# Minibinder mutations against molybdopterin-guanine dinucleotide biosynthesis protein B

The target is molybdopterin-guanine dinucleotide biosynthesis protein B from Chloroflexota.

Target sequence: MSDIPCLGFIGRSNSGKTTLLEKLLGELGRRGYRVAVVKHTPQSNVETDFPGKDTRRLWDAGAAHTVLATLDRVVHTRRCATPPTLAEALATVGDVDLILVEGYKRGNFPKIEVVRAARDPYLIPGIVGRIACVTDVPGLACDGPRFDFAALPALADFIEAEVLKGG

Starting binder: MTEAEARRVLARLNRLESRLGRRFRRLAKRAGAKHFVEYANFLPPEVARDFERRFARIERLAKAIIAELKRLER

Predicted starting complex, target first:
């Protein structure tokens, strides 16, 4: 089993999780870390970013697995008879320092919760392993430090100390 | 119950959940776990189940209080 640390980002839809992750990826990348992202969605037949018209046609024709290799990336698409587990999704990830997981709120990894007052000013109940929150809610009680949305360098420092360095 | 009372109950539930989470992590780390993904594996099964039951109870109560707060805010 890979020894790559996982860190979850959880929160309500439209709480700004994806925007925060985009900025965090940039900051961690600037610090020299290679970071993978794994996202869970509870939907079937999701139309996603699928590169290559020929590859898409072969997928639609029933290919069990397509691989598009270009000069600078590899794109895998695999059919699953049953919903893949988080462990199965993580097994496809290597050659990185950190895996950021969007969703999988019940997964066995540390989590940072994003809470935006305008969306829903409450922590998600029953989260095991919440180690911090990113929030604009004054006085929100959280398992660890609170960061505002502008405190990206401080959040990245925390992630280095607590997750990447084995805390 | 009043909005003020409900907010106080929710704050207490959040603090209890935090304390329980810190205890869970502390016990697992003391038993040798290095990363959160391993924590439950390092505890005796009955201890891990006790934590799970206690988290589930807090979750149920917090959800009920949040629902009440949303009704009162309308």
């Amino acid at each position: 089993m890979s020894d790559i640390p996982c860190l979850g980002f959880i929160g309500r839809s439209n709480s700004g999780k994806t925007t925060l992750l985009e900025k965090l990826l940039g900051e961690l990348g600037r610090r020299g870390y290679r970071v993978a992202v794994v996202k869970h969605t509870p939907q079937s037949n999701v139309e996603t970013d699928f590169p290559g018209k020929d590859t898409r046609r072969l997928w639609d024709a029933g290919a069990a697995h397509t691989v598009l290799a270009t000069l600078d990336r590899v794109v895998h698409t695999r059919r699953c008879a049953t919903p893949p587990t988080l462990a199965e999704a993580l097994a496809t990830v290597g050659d990185v320092d950190l895996i950021l997981v969007e969703g999988y709120k019940r997964g066995n990894f540390p989590k940072i919760e994003v809470v935006r007052a305008a969306r829903d000013p409450y922590l998600i109940p029953g989260i095991v392993g919440r180690i911090a929150c990113v929030t604009d809610v004054p006085g929100l009680a959280c398992d660890g430090p609170r960061f505002d949305f502008a405190a990206l360098p401080a959040l990245a420092d925390f992630i280095e100390a607590e997750v990447l360095k084995g805390g | 119950m009043t909005e003020a009372e409900a907010r106080r109950v929710l704050a207490r539930l959040n603090r209890l959940e935090s304390r329980l989470g810190r205890r869970f992590r502390r016990l697992a780390k003391r038993a040798g776990a290095k990363h959160f993904v391993e924590y439950a594996n390092f505890l005796p099964p009955e201890v891990a189940r006790d934590f799970e039951r206690r988290f589930a109870r807090i979750e149920r109560l917090a959800k009920a209080i949040i629902a009440e707060l949303k009704r009162l805010e309308r």

All structures and outcomes here are computed predictions, and none has been tested experimentally.

1. When binder mutations R7K, E17D and F55D are modeled, the complex is strongly destabilized. In helix 1 of the starting design, R7 grazes target Y122, while E17 forms a salt bridge with target R130 and a hydrogen bond to the G126 backbone. F55, in helix 2, rests against target V128. The candidate cannot be placed reliably. Aspartate may be too short at 17 or too polar at 55, but these effects are not separated.

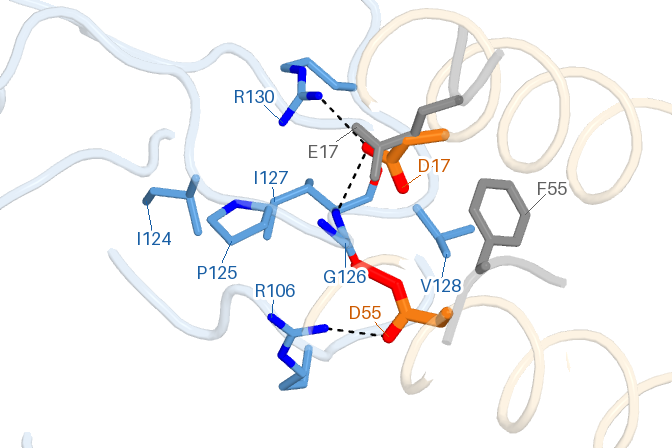
E17D and F55D near target G126, V128 and R130, with old side chains in gray, new ones in orange and target residues in blue. Only one of the repeated predictions is pictured each time, with dashes for its possible hydrogen bonds; some don't hold up in repeat predictions, and the text doesn't count them.

2. F36K, V37A and K63E merit attention because together they severely impair predicted binding. In the binder loop, F36 lies against target N108, F109, P110, V128 and G129, and V37 meets N108. K63, in helix 2, contacts target P125 near the like-charged R106. No dependable binding mode emerges. Lost nonpolar contact in the loop is one possible cause.

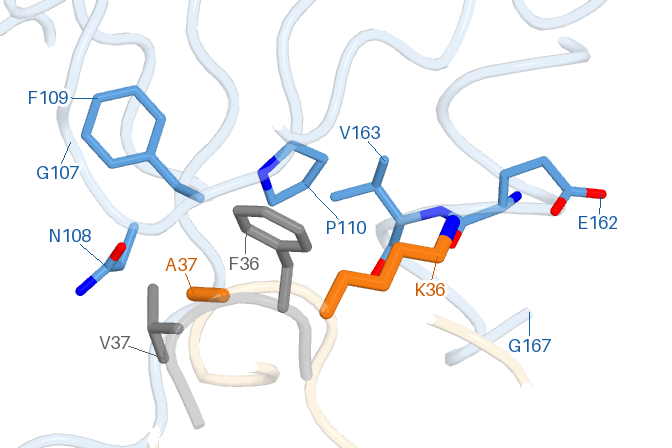
F36K and V37A near target N108, F109 and P110, with the candidate laid onto the earlier pose.

3. For V9I with F36L, predicted binding holds, and the starting design remains the current lead. Position 9, in helix 1, makes no lasting target contact in either form. L36 gives up the phenylalanine's contacts, and binder V37 leaves target N108. The contacts do not explain why these losses are tolerated.

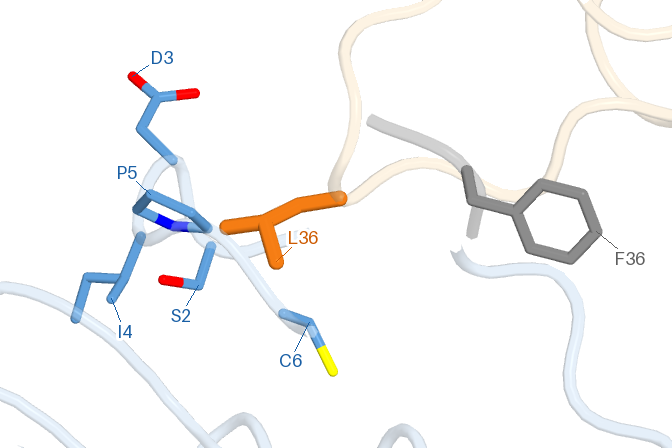
F36L near target residues S2 to C6, with the old binder laid onto the new pose.

4. The predicted outcome of E59L is a much less stable complex. E59, in helix 2, lies against target P125 and G126, whereas the leucine candidate has no trustworthy placement. With exposed target backbone and R106 nearby, this site may need a polar side chain.

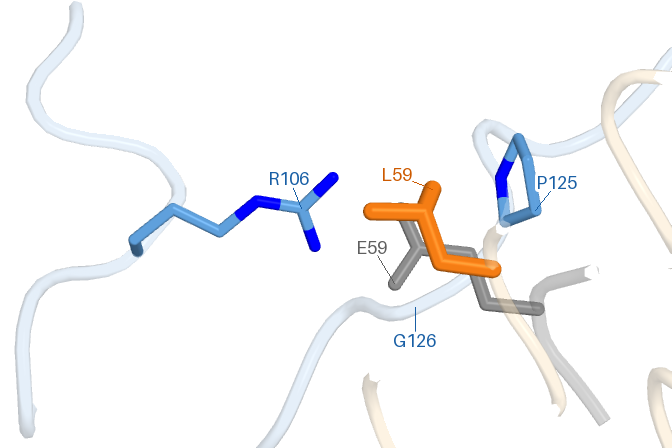
E59L near target R106, P125 and G126.

5. Modeling F36L, V37L and A62K greatly destabilizes the complex, leaving its geometry uncertain. F36L was tolerated in candidate 3, so suspicion falls on the other mutations. V37 sits against target N108, and A62, in helix 2, against target P125. A larger side chain could crowd either site.

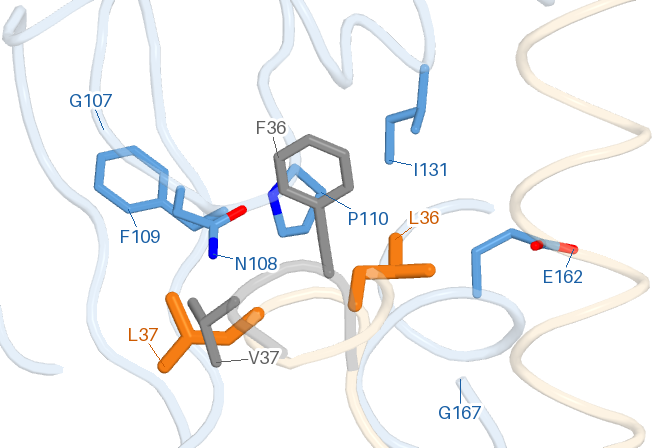
F36L and V37L near target N108, F109 and P110.

6. S18G and E38D are of interest because they improve predicted binding, and this candidate becomes the current lead. In helix 1, the contact of S18 with target D143 dwindles with glycine. In the loop, D38 brushes target N108, where E38 had no persistent partner. Binder E17 gains contact with target G126 and a hydrogen bond to the I127 backbone, although F36 loses target G129. Helix 1 may seat better, but neither mutation can be credited alone.

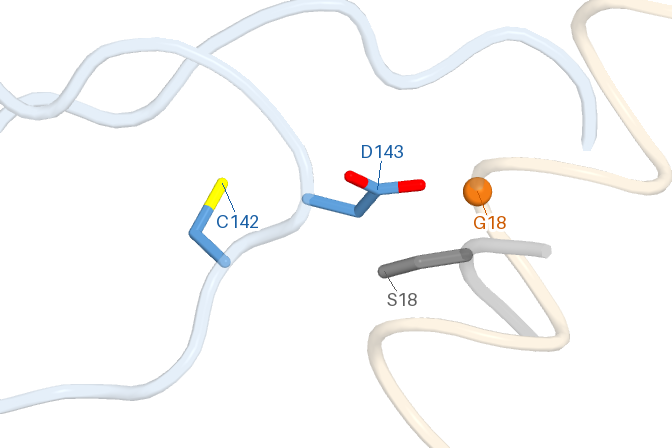
S18G near target C142 and D143.

7. With R22Y and K29D, both in helix 1, predicted binding worsens sharply, and no reliable arrangement is found. R22 forms a salt bridge with target D143 that tyrosine cannot replace. K29 has no stable partner, but reversing its charge could also be unfavorable near an acidic surface.

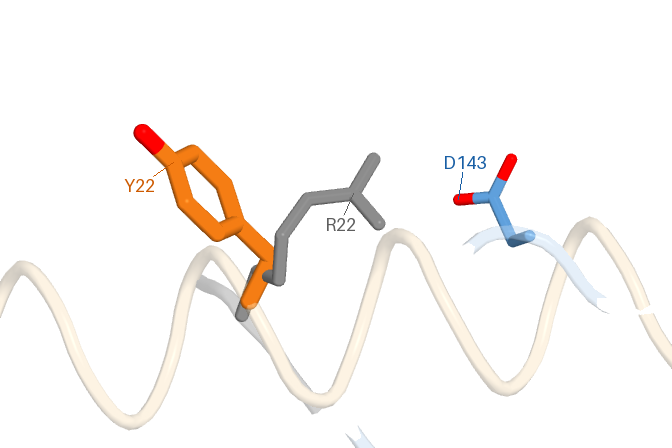
R22Y near target D143.

8. The computed outcome of K29R, E59H and A62G is a more stable complex, and all three are carried forward. R29 just reaches target G166. H59 replaces the glutamate's contacts with hydrogen bonds to target R106 and the P125 backbone, consistent with a polar preference here, while G62 only skims P125. Binder Y39 gains a backbone hydrogen bond with target N108 and contact with P110, and F24 also reaches N108. These gains apparently outweigh lost contacts with target L123 and F109, and that of binder K63 with P125.

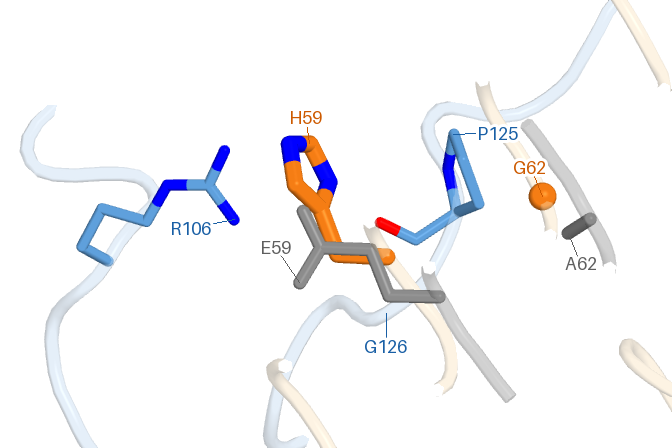
E59H and A62G near target R106, P125 and G126.

9. When K34F, F36K and K63E are modeled, the complex is stabilized, giving a new current lead. F34 lies against target P110 and I131, where lysine had no steady partner. Position 36 trades contact with target P110 and V163 for a salt bridge with D3. E63 pairs with target R12 and sits more firmly against P125. Binder R25 also gains a salt bridge with target D143 and a hydrogen bond to the R130 backbone. F36K and K63E both appeared in candidate 2, so their effect seems to depend on context. Here V37 is retained, and F34 may take over the loop's aromatic role.

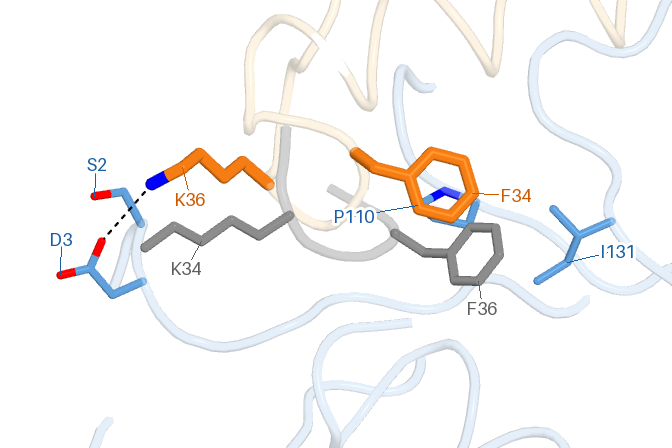
F36K and K34F near target D3, P110 and I131, with the old binder laid onto the new pose.

10. The loop mutations H35G and Y39M deserve a look because they improve predicted binding, and both enter the current lead. G35 sheds the histidine's contacts with target P5, E162, V163 and G167 but keeps its backbone hydrogen bond with C6. M39 loses target V128 while retaining N108, F109 and P110, including the backbone bond to N108. Contact changes alone do not explain the gain, though less bulk may ease the loop's fit.

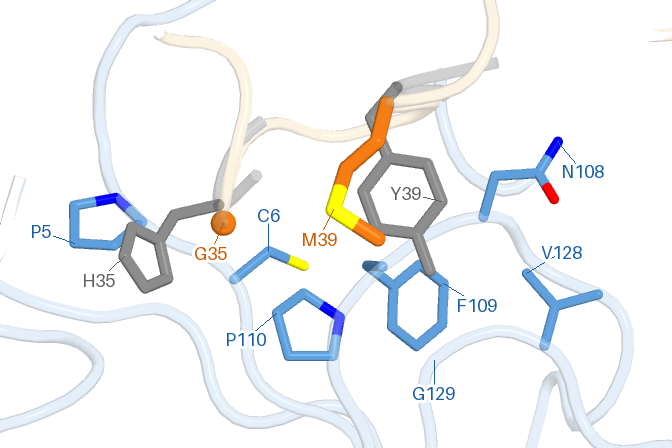
Y39M and H35G near target C6, N108, F109 and P110.

11. For G62N, predicted binding worsens greatly. Asparagine makes fuller contact with target P125 than glycine does, and new contacts form with target A141 and E162. However, binder R25 loses its salt bridge with target D143, R22 loosens against D143, and E17 loosens against G126. The extra bulk probably shifts the binder, which would also fit the result for the A62K-containing candidate 5.

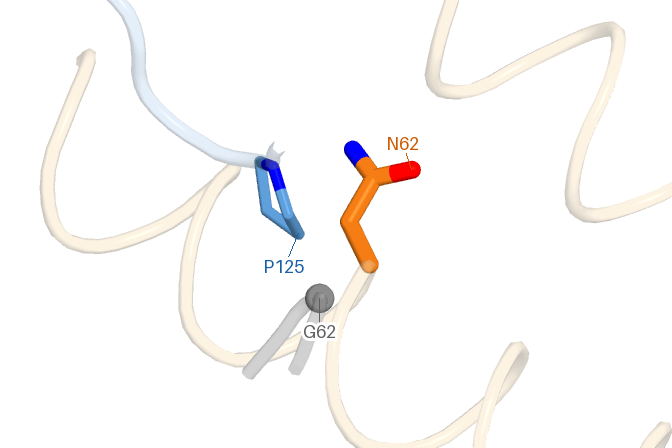
G62N near target P125.

12. The predicted outcome of G18A is an essentially unchanged complex stability, so G18 stays. The methyl group restores contact with target D143, and binder V37 reaches target L86 and A87, without evident benefit. Position 18 appears to accept several small residues.

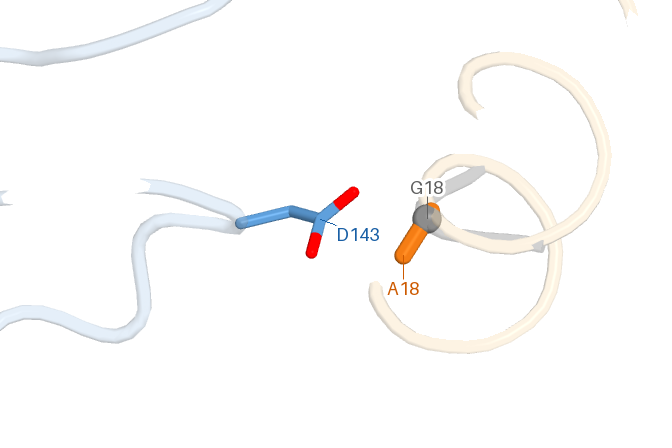
G18A near target D143.

13. When E17K, R22E and F24M are modeled in helix 1, the complex is heavily destabilized and its arrangement is unresolved. The charge reversals would turn the salt bridges with target R130 and D143 into repulsions, a plausible explanation. Replacing the F24 ring against target V128 may contribute too.

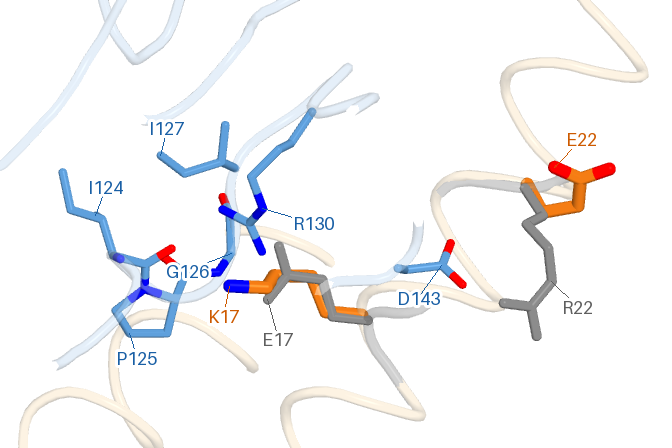
E17K and R22E near target R130 and D143, with the candidate laid onto the earlier pose.

14. E63M is notable because it leaves predicted binding about the same, and E63 is retained. Methionine keeps the contact with target P125 but loses the salt bridge with R12, suggesting that this charge pair is dispensable.

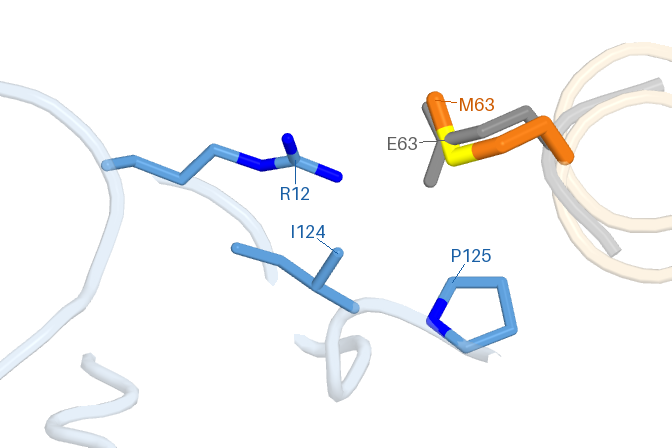
E63M near target R12, I124 and P125.

15. With R7K alone, predicted binding holds, and the current lead is unchanged. The marginal contact with target Y122 disappears. Binder V37 gains target L86, while D38 loses a backbone hydrogen bond with target N108. Although the background differs, this points to E17D or F55D as the problem in candidate 1.

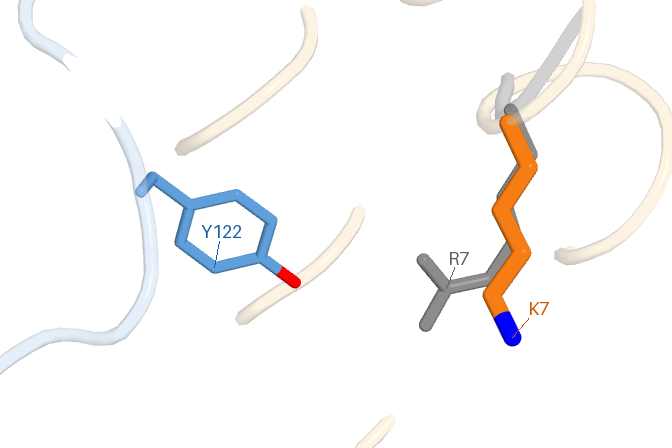
R7K near target Y122.

16. The computed outcome of E17Y is a far less stable complex. Tyrosine spreads across target G126, I127, R130 and D143 and keeps the hydrogen bond to I127, but loses the G126 hydrogen bond and R130 salt bridge. Contacts made by binder R22, D38 and F55 also weaken. Together with the candidates carrying aspartate or lysine here, this suggests that both the charge and the reach of glutamate matter.

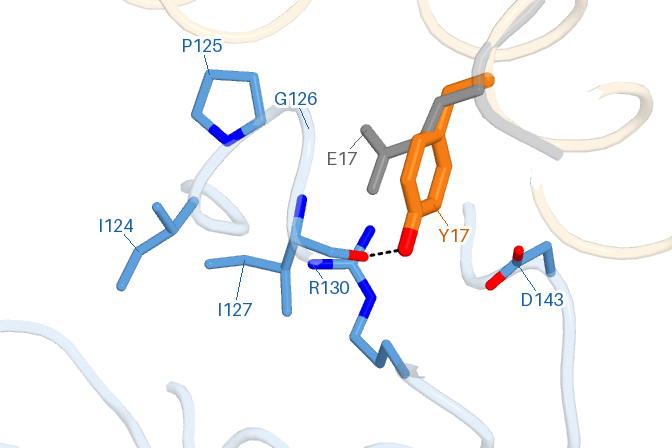
E17Y near target G126, I127, R130 and D143.

17. When V37P is modeled, the complex is stabilized, and the mutation is kept. Valine contacts target C6, whereas proline also reaches L86 and L90. Binder D38 trades its backbone bond with target N108 for closer packing, and F34 loses target I131. The compact ring probably suits this nonpolar patch and may stiffen the loop.

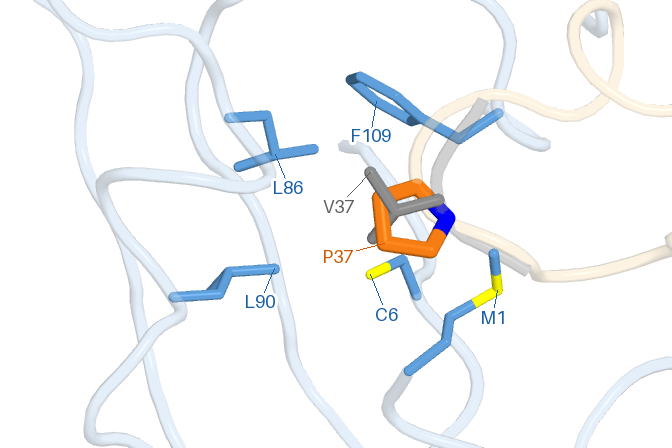
V37P near target C6, L86 and L90.

Candidate 17 is the best design overall, with a confidently modeled interface and much better predicted binding than the start. It carries S18G, K29R, K34F, H35G, F36K, V37P, E38D, Y39M, E59H, A62G and K63E.

Final binder: MTEAEARRVLARLNRLEGRLGRRFRRLARRAGAFGKPDMANFLPPEVARDFERRFARIHRLGEAIIAELKRLER

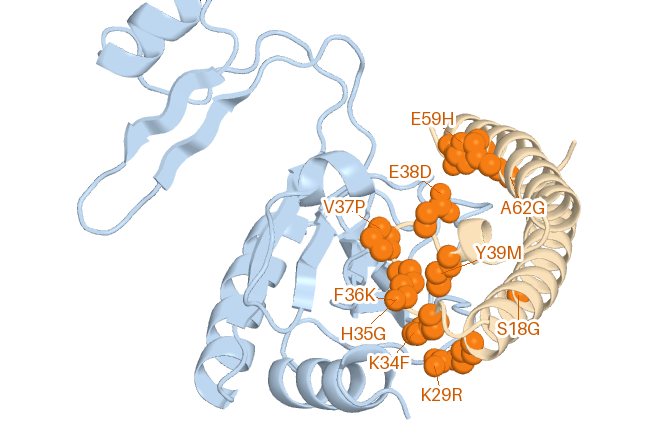
The final complex, with the target in pale blue, the binder in pale orange and side chains that differ from the start as orange spheres.

In helix 1, the predictions favor complementary charges: E17 for target R130 and the G126–I127 backbone, R22 and R25 for D143, and R29 for E162. In the loop, they favor nonpolar F34 and M39 around target P110, proline at 37 against C6, L86 and L90, and K36 beside D3, with backbone hydrogen bonds from positions 35 and 39 to C6 and N108. In helix 2, they favor a hydrogen-bonding residue at 59 and a very small one at 62, both beside target P125.

The modeled interface also rests on nonpolar binder residues, with F24 and F55 against target V128 and L10, I66 and L69 against Y122, although none is tested alone. Positions 7, 18 and 63 tolerate the single changes tried. The predictions argue against replacing E17, removing the positive charge at 22, placing leucine at 59 or adding bulk at 62, even where a larger side chain makes more local contact.